Student: A phenylalanine on one of the target's strands sits where a helix and a strand of the binder meet. The target is dTDP-4-dehydrorhamnose 3,5-epimerase from a Marinimicrobia bacterium, possibly just one domain, and the binder is a 66-residue minibinder.

Target: MRRDEDGYNGFGEAYFSTVDQGEIKAWKKHRTMYCNLVVIEGEVKFNLFDDRQTSQTQSQNMSLLLSRNNYARLTIPPHIWFGFKGLGQNNVILNMASLIYDPEEVINLHLNNSIIPNIDW

Starting binder: QSRRDRAREALRRVRRAVLDARDNGSVSEVEFPLSPEMDDLTPEERNELNDEFFEELLPELARRRH

Predicted complex (target, then binder):
Amino acid sequence: MRRDEDGYNGFGEAYFSTVDQGEIKAWKKHRTMYCNLVVIEGEVKFNLFDDRQTSQTQSQNMSLLLSRNNYARLTIPPHIWFGFKGLGQNNVILNMASLIYDPEEVINLHLNNSIIPNIDW
Amino acid sequence: QSRRDRAREALRRVRRAVLDARDNGSVSEVEFPLSPEMDDLTPEERNELNDEFFEELLPELARRRH
Repeated sequence: MRRDEDGYNGFGEAYFSTVDQGEIKAWKKHRTMYCNLVVIEGEVKFNLFDDRQTSQTQSQNMSLLLSRNNYARLTIPPHIWFGFKGLGQNNVILNMASLIYDPEEVINLHLNNSIIPNIDW
Repeated sequence: QSRRDRAREALRRVRRAVLDARDNGSVSEVEFPLSPEMDDLTPEERNELNDEFFEELLPELARRRH
């Protein structure tokens, strides 16, 4: 790893999150924190959006489906908006966060906002 | 090193909790502060342990599907 921001790639805490079937939890962006996620139960759709002026992925939306049937790690770097929707009856996500919880680290936007285009959930 | 070993042990506790939650169908949120074990590690060491954790966890989860 050669990026200076990699000092925040790692572990402040681990925790489980749940999301009910059909429930959407969005939109969050972290200032410096990396999140490494695995869906350990159920199925969860993630949407990511990059609103950065200097990024090659600027204004791009990415959708990912993670589930207990296809375990994979999703890494969400800082400065990326993300949200997720529960698709299974019982959805559990492991979040390995590079920092401990700090309310000033997270920035929130309402699901319907003028910065992130309407996305099919 | 003993610092890395303590960090690995903390991560193994998280792995056990993941496997238990999957086996039991539990949906409770569980929180594991890790900063005490990680504070003395370099960023590179933390990234290596992060990768190590997921490299161990994901195949274990896949095996338990059977």

Tutor: That phenylalanine is target F16. The structures and the changes in binding all come from computation, with no measurement to confirm them.

Student: Does A62I+R65I make the binder stick better?

Tutor: No, predicted binding stays roughly where it was. In the binder's last helix, I62 rests against target Y71, which alanine only grazes. I65 keeps arginine's contact with that ring but loses target N69. The starting design remains the baseline.

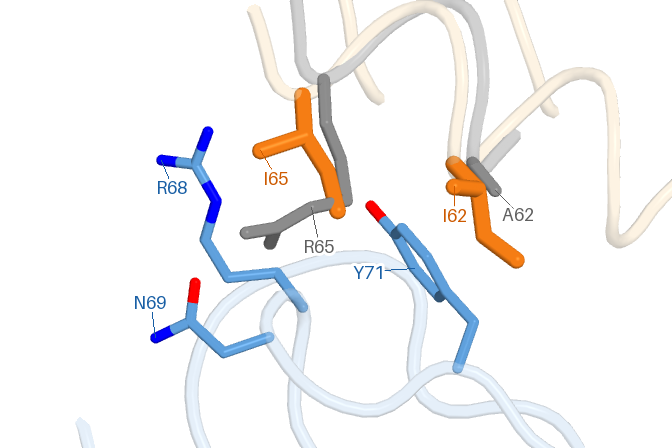
R65I and A62I near target R68, N69 and Y71, with old side chains gray, new ones orange and target residues blue. Only one of the repeated predictions is pictured each time, with dashes for its possible hydrogen bonds; the text goes by what most predictions agree on, which may be fewer bonds.

Student: Does L11N+F32H+F53L impair binding?

Tutor: Yes, severely in the prediction, which finds no reliable bound arrangement. In the baseline, binder F32 covers target A14 and F16, F53 covers target L94 and M96, and L11 just reaches M96. Making these side chains smaller or more polar plausibly undermines a hydrophobic interface, though their effects cannot be separated.

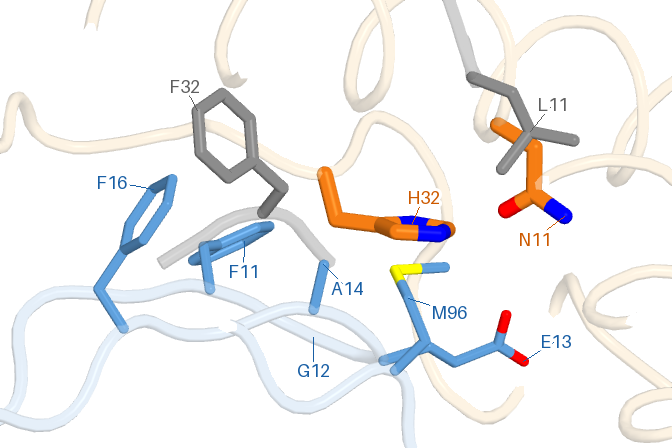
F32H and L11N near target F11, A14, F16 and M96.

Student: What happens with F32W+R65L?

Tutor: Binding is predicted to deteriorate. W32 keeps the backbone hydrogen bond to target A14 and adds contact with target Y15, but binder V30 loses its backbone bond to F16. The larger ring may disturb the pairing of binder and target strands. L65 also gives up target N69, as I65 does at no apparent cost.

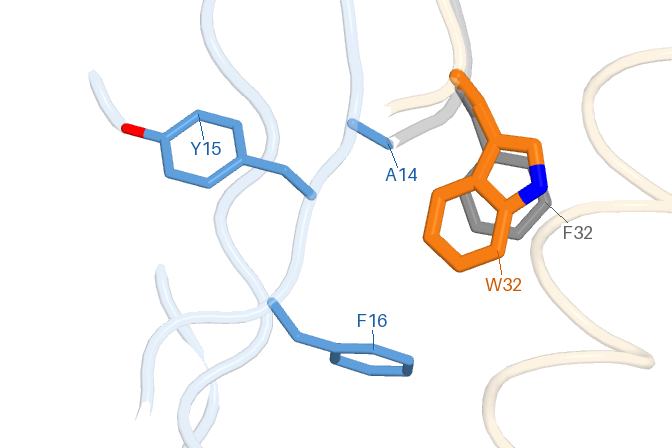
F32W beside target A14, Y15 and F16.

Student: Does S28D+L49F strengthen binding?

Tutor: No, it is expected to stay about the same. Neither loop position 28 nor helix position 49 touches the target steadily, before or after, which may explain the tolerance.

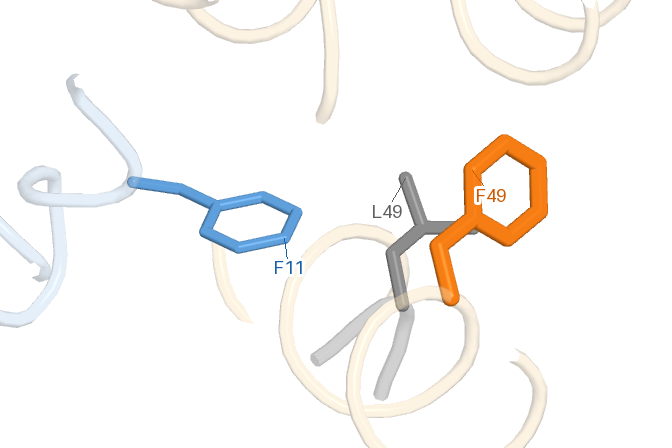
L49F near target F11.

Student: Does V27Y+M38A weaken binding?

Tutor: No, predicted binding improves, and this becomes the baseline. Valine in the binder's loop reaches only target V92, whereas tyrosine also spans F16 and I40. In the short second helix, A38 settles against target F11, where methionine has no steady contact. Either substitution could help by covering hydrophobic surface.

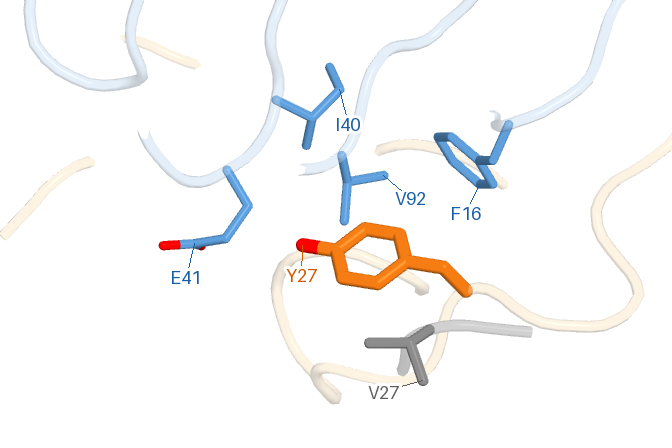
V27Y with target F16, I40, E41 and V92, the old binder overlaid on the new pose.

Student: How does L34I+S35N+L41M affect binding?

Tutor: It probably deteriorates. I34 keeps its backbone hydrogen bond to target G12 but no longer packs against that residue, and N35 loses serine's backbone bond to it. M41 still touches target F11, while binder A38 comes away. The close fit along this target loop seems to loosen.

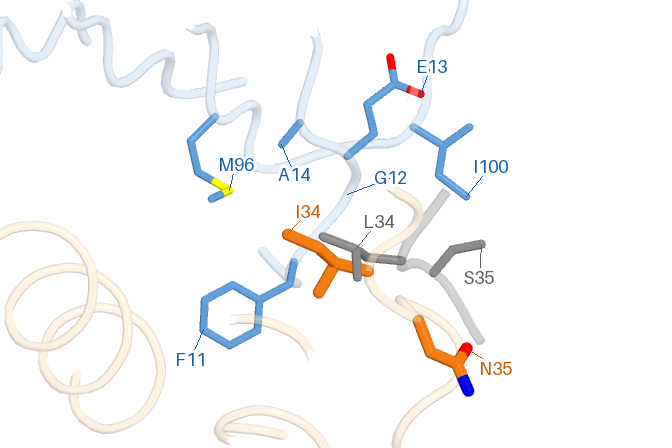
L34I and S35N beside target F11, G12, E13 and M96.

Student: Does V18L+R22A+P43V give a tighter binder?

Tutor: No, predicted binding is far worse. In the first helix, L18 retains valine's contacts with target F16 and L94, but A22 gives up arginine's hydrogen bond to target Y71 and its packing against I40. V43 only skims target Y8, on which proline rests. Those losses may outweigh any relief from removing a positive charge near target R68.

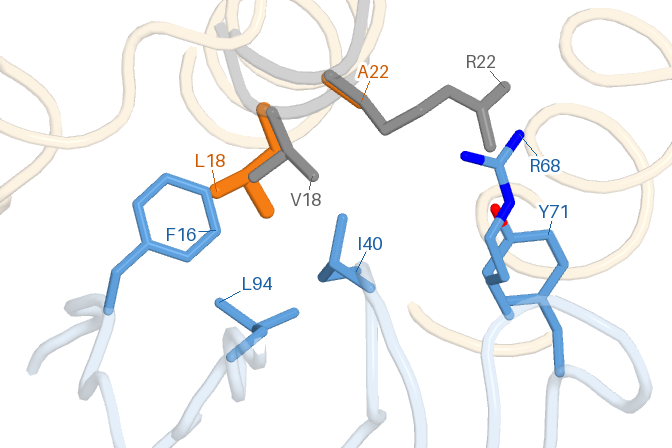
V18L and R22A near target F16, I40, R68, Y71 and L94.

Student: Is binding impaired by N24T+P33N+R46Q?

Tutor: No, it is predicted to improve, and all three join the baseline. Positions 24 and 33 have little or no target contact either way. In the last helix, arginine simply leans on target F11. Q46 keeps that contact and hydrogen-bonds to both target Y8 and the F11 backbone, while binder N50 gains a bond to the target N9 backbone. An amide can both donate and accept hydrogen bonds, which suits an exposed loop. Q46 is thus the likeliest contributor, though it is not tested alone.

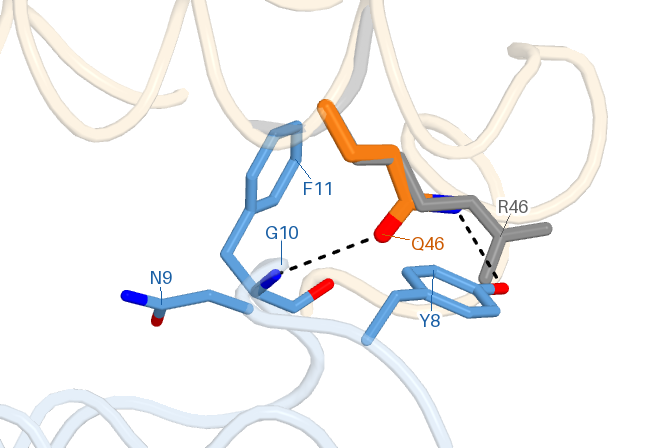
R46Q beside target Y8, N9, G10 and F11.

Student: What does V18G+L61R+A62P do?

Tutor: Binding probably worsens. Glycine leaves the hydrophobic patch of target F16, I40 and L94 nearly untouched where valine covers it. R61 loses leucine's contacts with target I40 and Y71, and P62 makes no steady contact. Glycine and proline may also destabilize their helices.

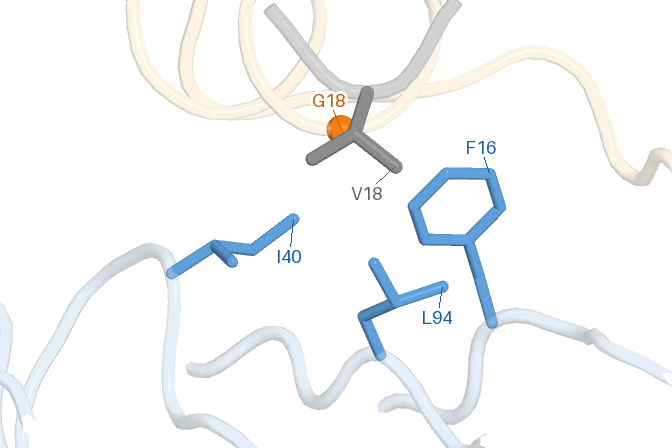
V18G near target F16, I40 and L94.

Student: Does A7L+L11D+V14M help the binder stick?

Tutor: No, modelled binding is much worse, and the binder shifts on the target. Binder A7 and L11 both lie against target F11, and neither replacement does. M14 keeps target A14 and adds M96, apparently without compensating. Aspartate's charge is probably a poor match for this hydrophobic spot.

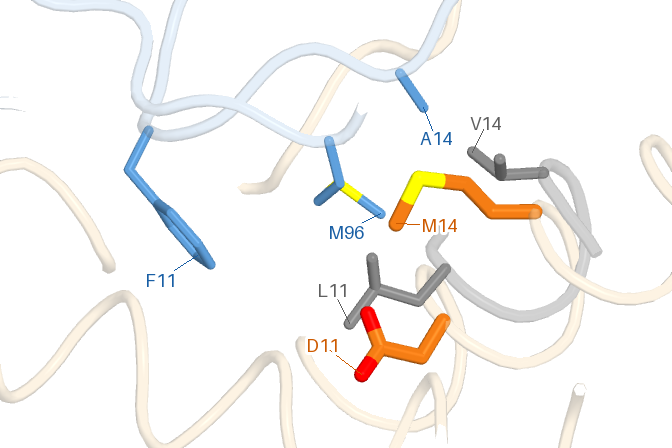
V14M and L11D near target F11, A14 and M96.

Student: Does A7R+L58P+L61F harm binding?

Tutor: Yes, greatly in the prediction, with no dependable pose left. Baseline L58 sits against target V38, Y71 and A72, and proline there probably breaks the helix. The added bulk at 7, beside target F11, and at 61, beside target I40 and Y71, could also contribute.

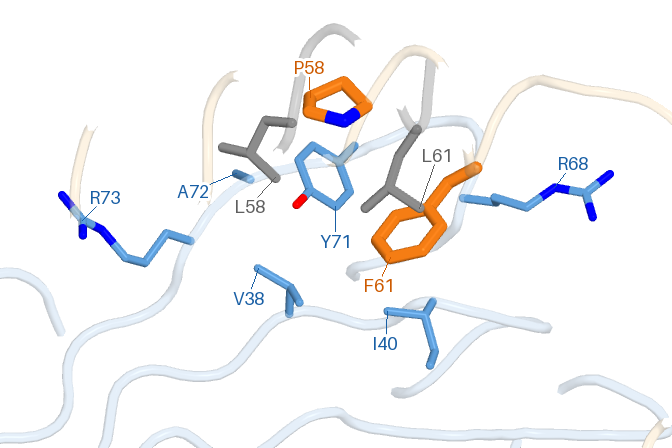
L61F and L58P near target V38, I40, Y71 and A72.

Student: What happens when the binder carries V18T+E31R?

Tutor: Binding probably stays level, so the baseline stands. Threonine has roughly valine's shape and keeps target F16 and I40, though it loses L94. On the binder's strand, R31 turns a like-charge encounter with target E13 into a salt bridge. Meanwhile, binder Q46 loses its hold on target Y8.

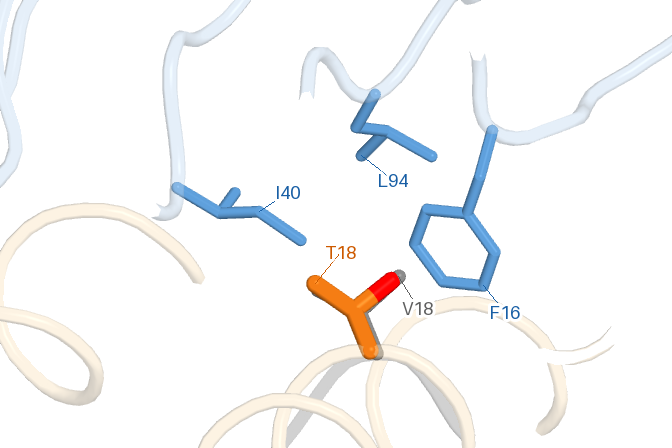
V18T beside target F16, I40 and L94.

Student: Does E31R+L61M improve binding?

Tutor: No, the prediction hardly moves. R31 again pairs with target E13 and touches Y15. Flexible, hydrophobic methionine keeps leucine's contacts with target I40 and Y71, so it seems an adequate substitute.

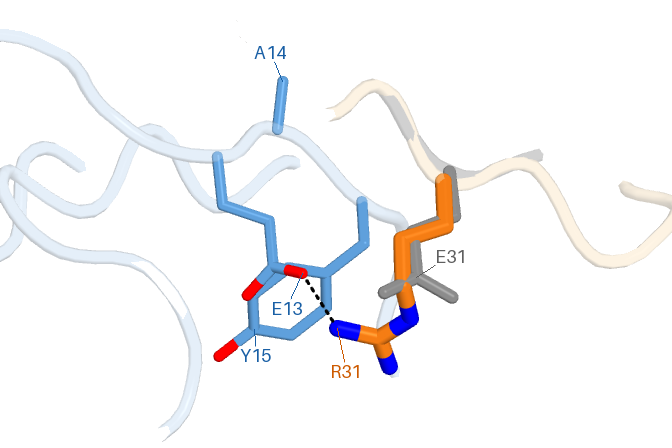
E31R beside target E13, A14 and Y15.

Student: Does Y27D+Q46R+N50Q impair binding?

Tutor: Yes, predicted binding drops. D27 leaves target F16, I40, E41 and V92, touching T18 instead. R46 forfeits glutamine's hydrogen bonds to target Y8 and F11. Q50 still bonds to the target G10 backbone but loses N9 and F11. Lost packing and lost hydrogen bonds may both count.

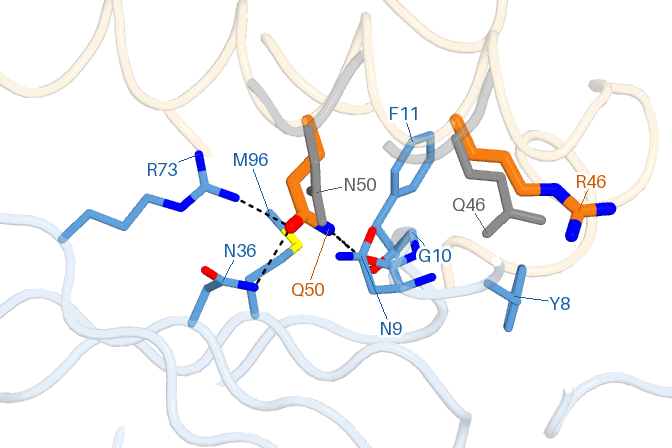
N50Q and Q46R near target Y8, N9, G10 and F11.

Student: What about E31R+N47A?

Tutor: Binding is expected to stay level. Position 47 only brushes target N9 as either residue, and R31 makes its salt bridge to target E13. No variant with that bridge shows a net gain, perhaps because water competes for the charges.

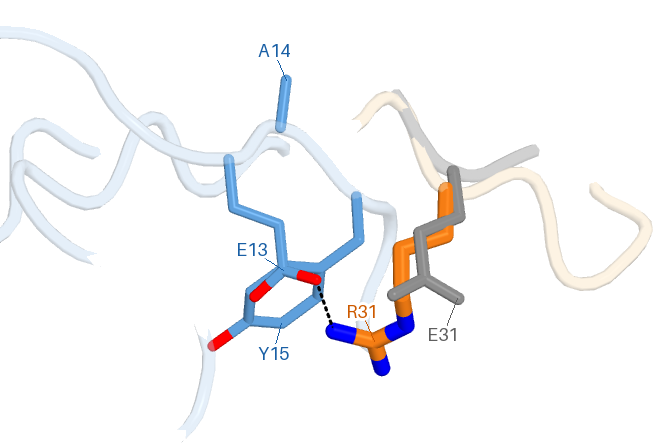
E31R with target E13, A14 and Y15.

Student: Does Y27L+F54Q make binding stronger?

Tutor: No, it is predicted to be far weaker, and no convincing complex forms. Baseline F54 fills a patch made of target N36, V38, R73 and M96, which polar glutamine would cover poorly. Leucine also lacks the reach of Y27, so the loss cannot be pinned on either.

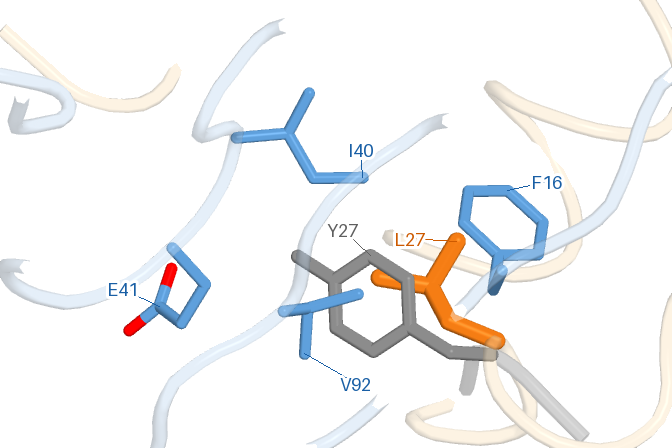
Y27L near target F16, I40, E41 and V92.

Student: Is L11I+L61I detrimental?

Tutor: Yes, computed binding declines. I11 still touches target F11, and I61 still touches target I40 and Y71, so their own contacts do not explain it. Binder R65 does lose target N69 and its bond to the R68 backbone. Branching nearer the main chain may subtly alter how the helices sit.

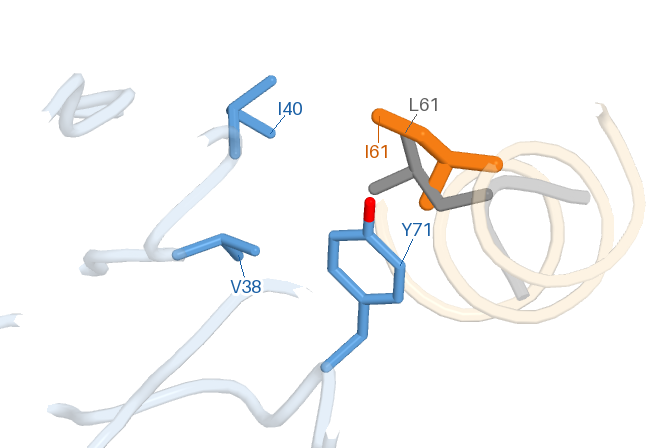
L61I beside target V38, I40 and Y71.

Student: What happens with Y27F+N47V+N50W?

Tutor: Binding probably deteriorates sharply. F27 keeps target F16, I40 and V92 but loses E41, and V47 loses a faint contact with target N9. W50 packs against target F11, M96 and A97, but sacrifices asparagine's hydrogen bonds to the N9 and G10 backbone. Binder L34 also loses packing against target G12 and M96, suggesting that the large ring crowds it.

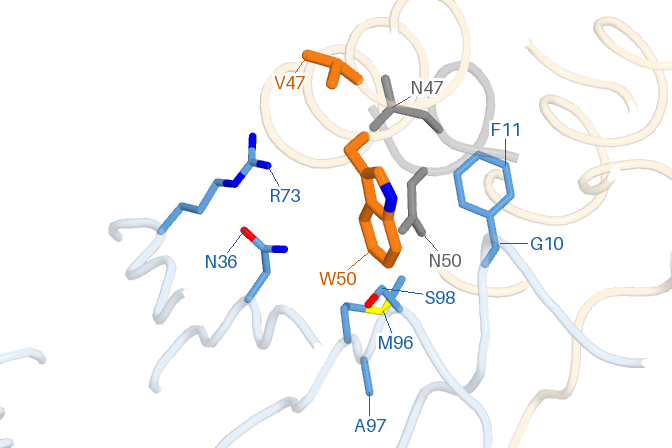
N50W and N47V near target G10, F11, M96 and A97.

Student: Which design is best overall?

Tutor: The one carrying N24T+V27Y+P33N+M38A+R46Q, which has a confidently modelled interface and is predicted to bind far better than the start.

Final binder: QSRRDRAREALRRVRRAVLDARDTGSYSEVEFNLSPEADDLTPEEQNELNDEFFEELLPELARRRH

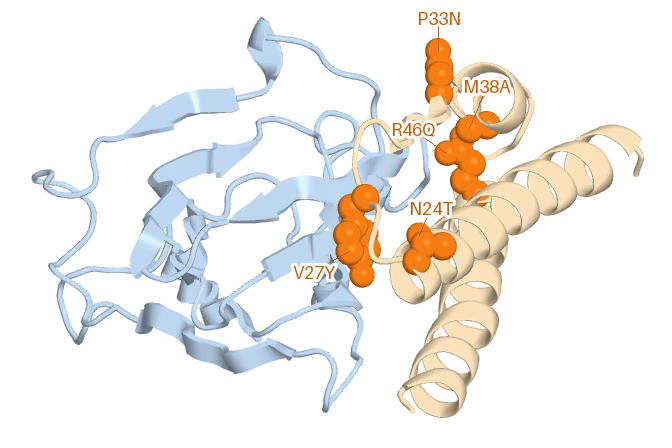
The final complex, with the target pale blue, the binder pale orange and side chains that differ from the start as orange spheres.

Student: So what does this target want from a binder?

Tutor: The predictions favor hydrophobic cover over its strands: binder Y27 and a valine-sized residue at 18 around target F16 and I40, F53 and F54 around M96, and L58 with leucine or methionine at 61 against Y71, where R22 adds a hydrogen bond. Binder F32, L34 and S35 supply backbone pairing with target A14 and G12. The loop from target Y8 to F11 seems to suit the amides Q46 and N50, with binder A7, L11, A38 and L41 surrounding the F11 ring.

Most substitutions come in groups, so individual roles are inferred. Still, the predictions argue against charged or strongly polar residues on the hydrophobic patches, glycine or proline inside the contacting helices, and bulkier rings at 32 or 50. A salt bridge to target E13 brings no predicted advantage.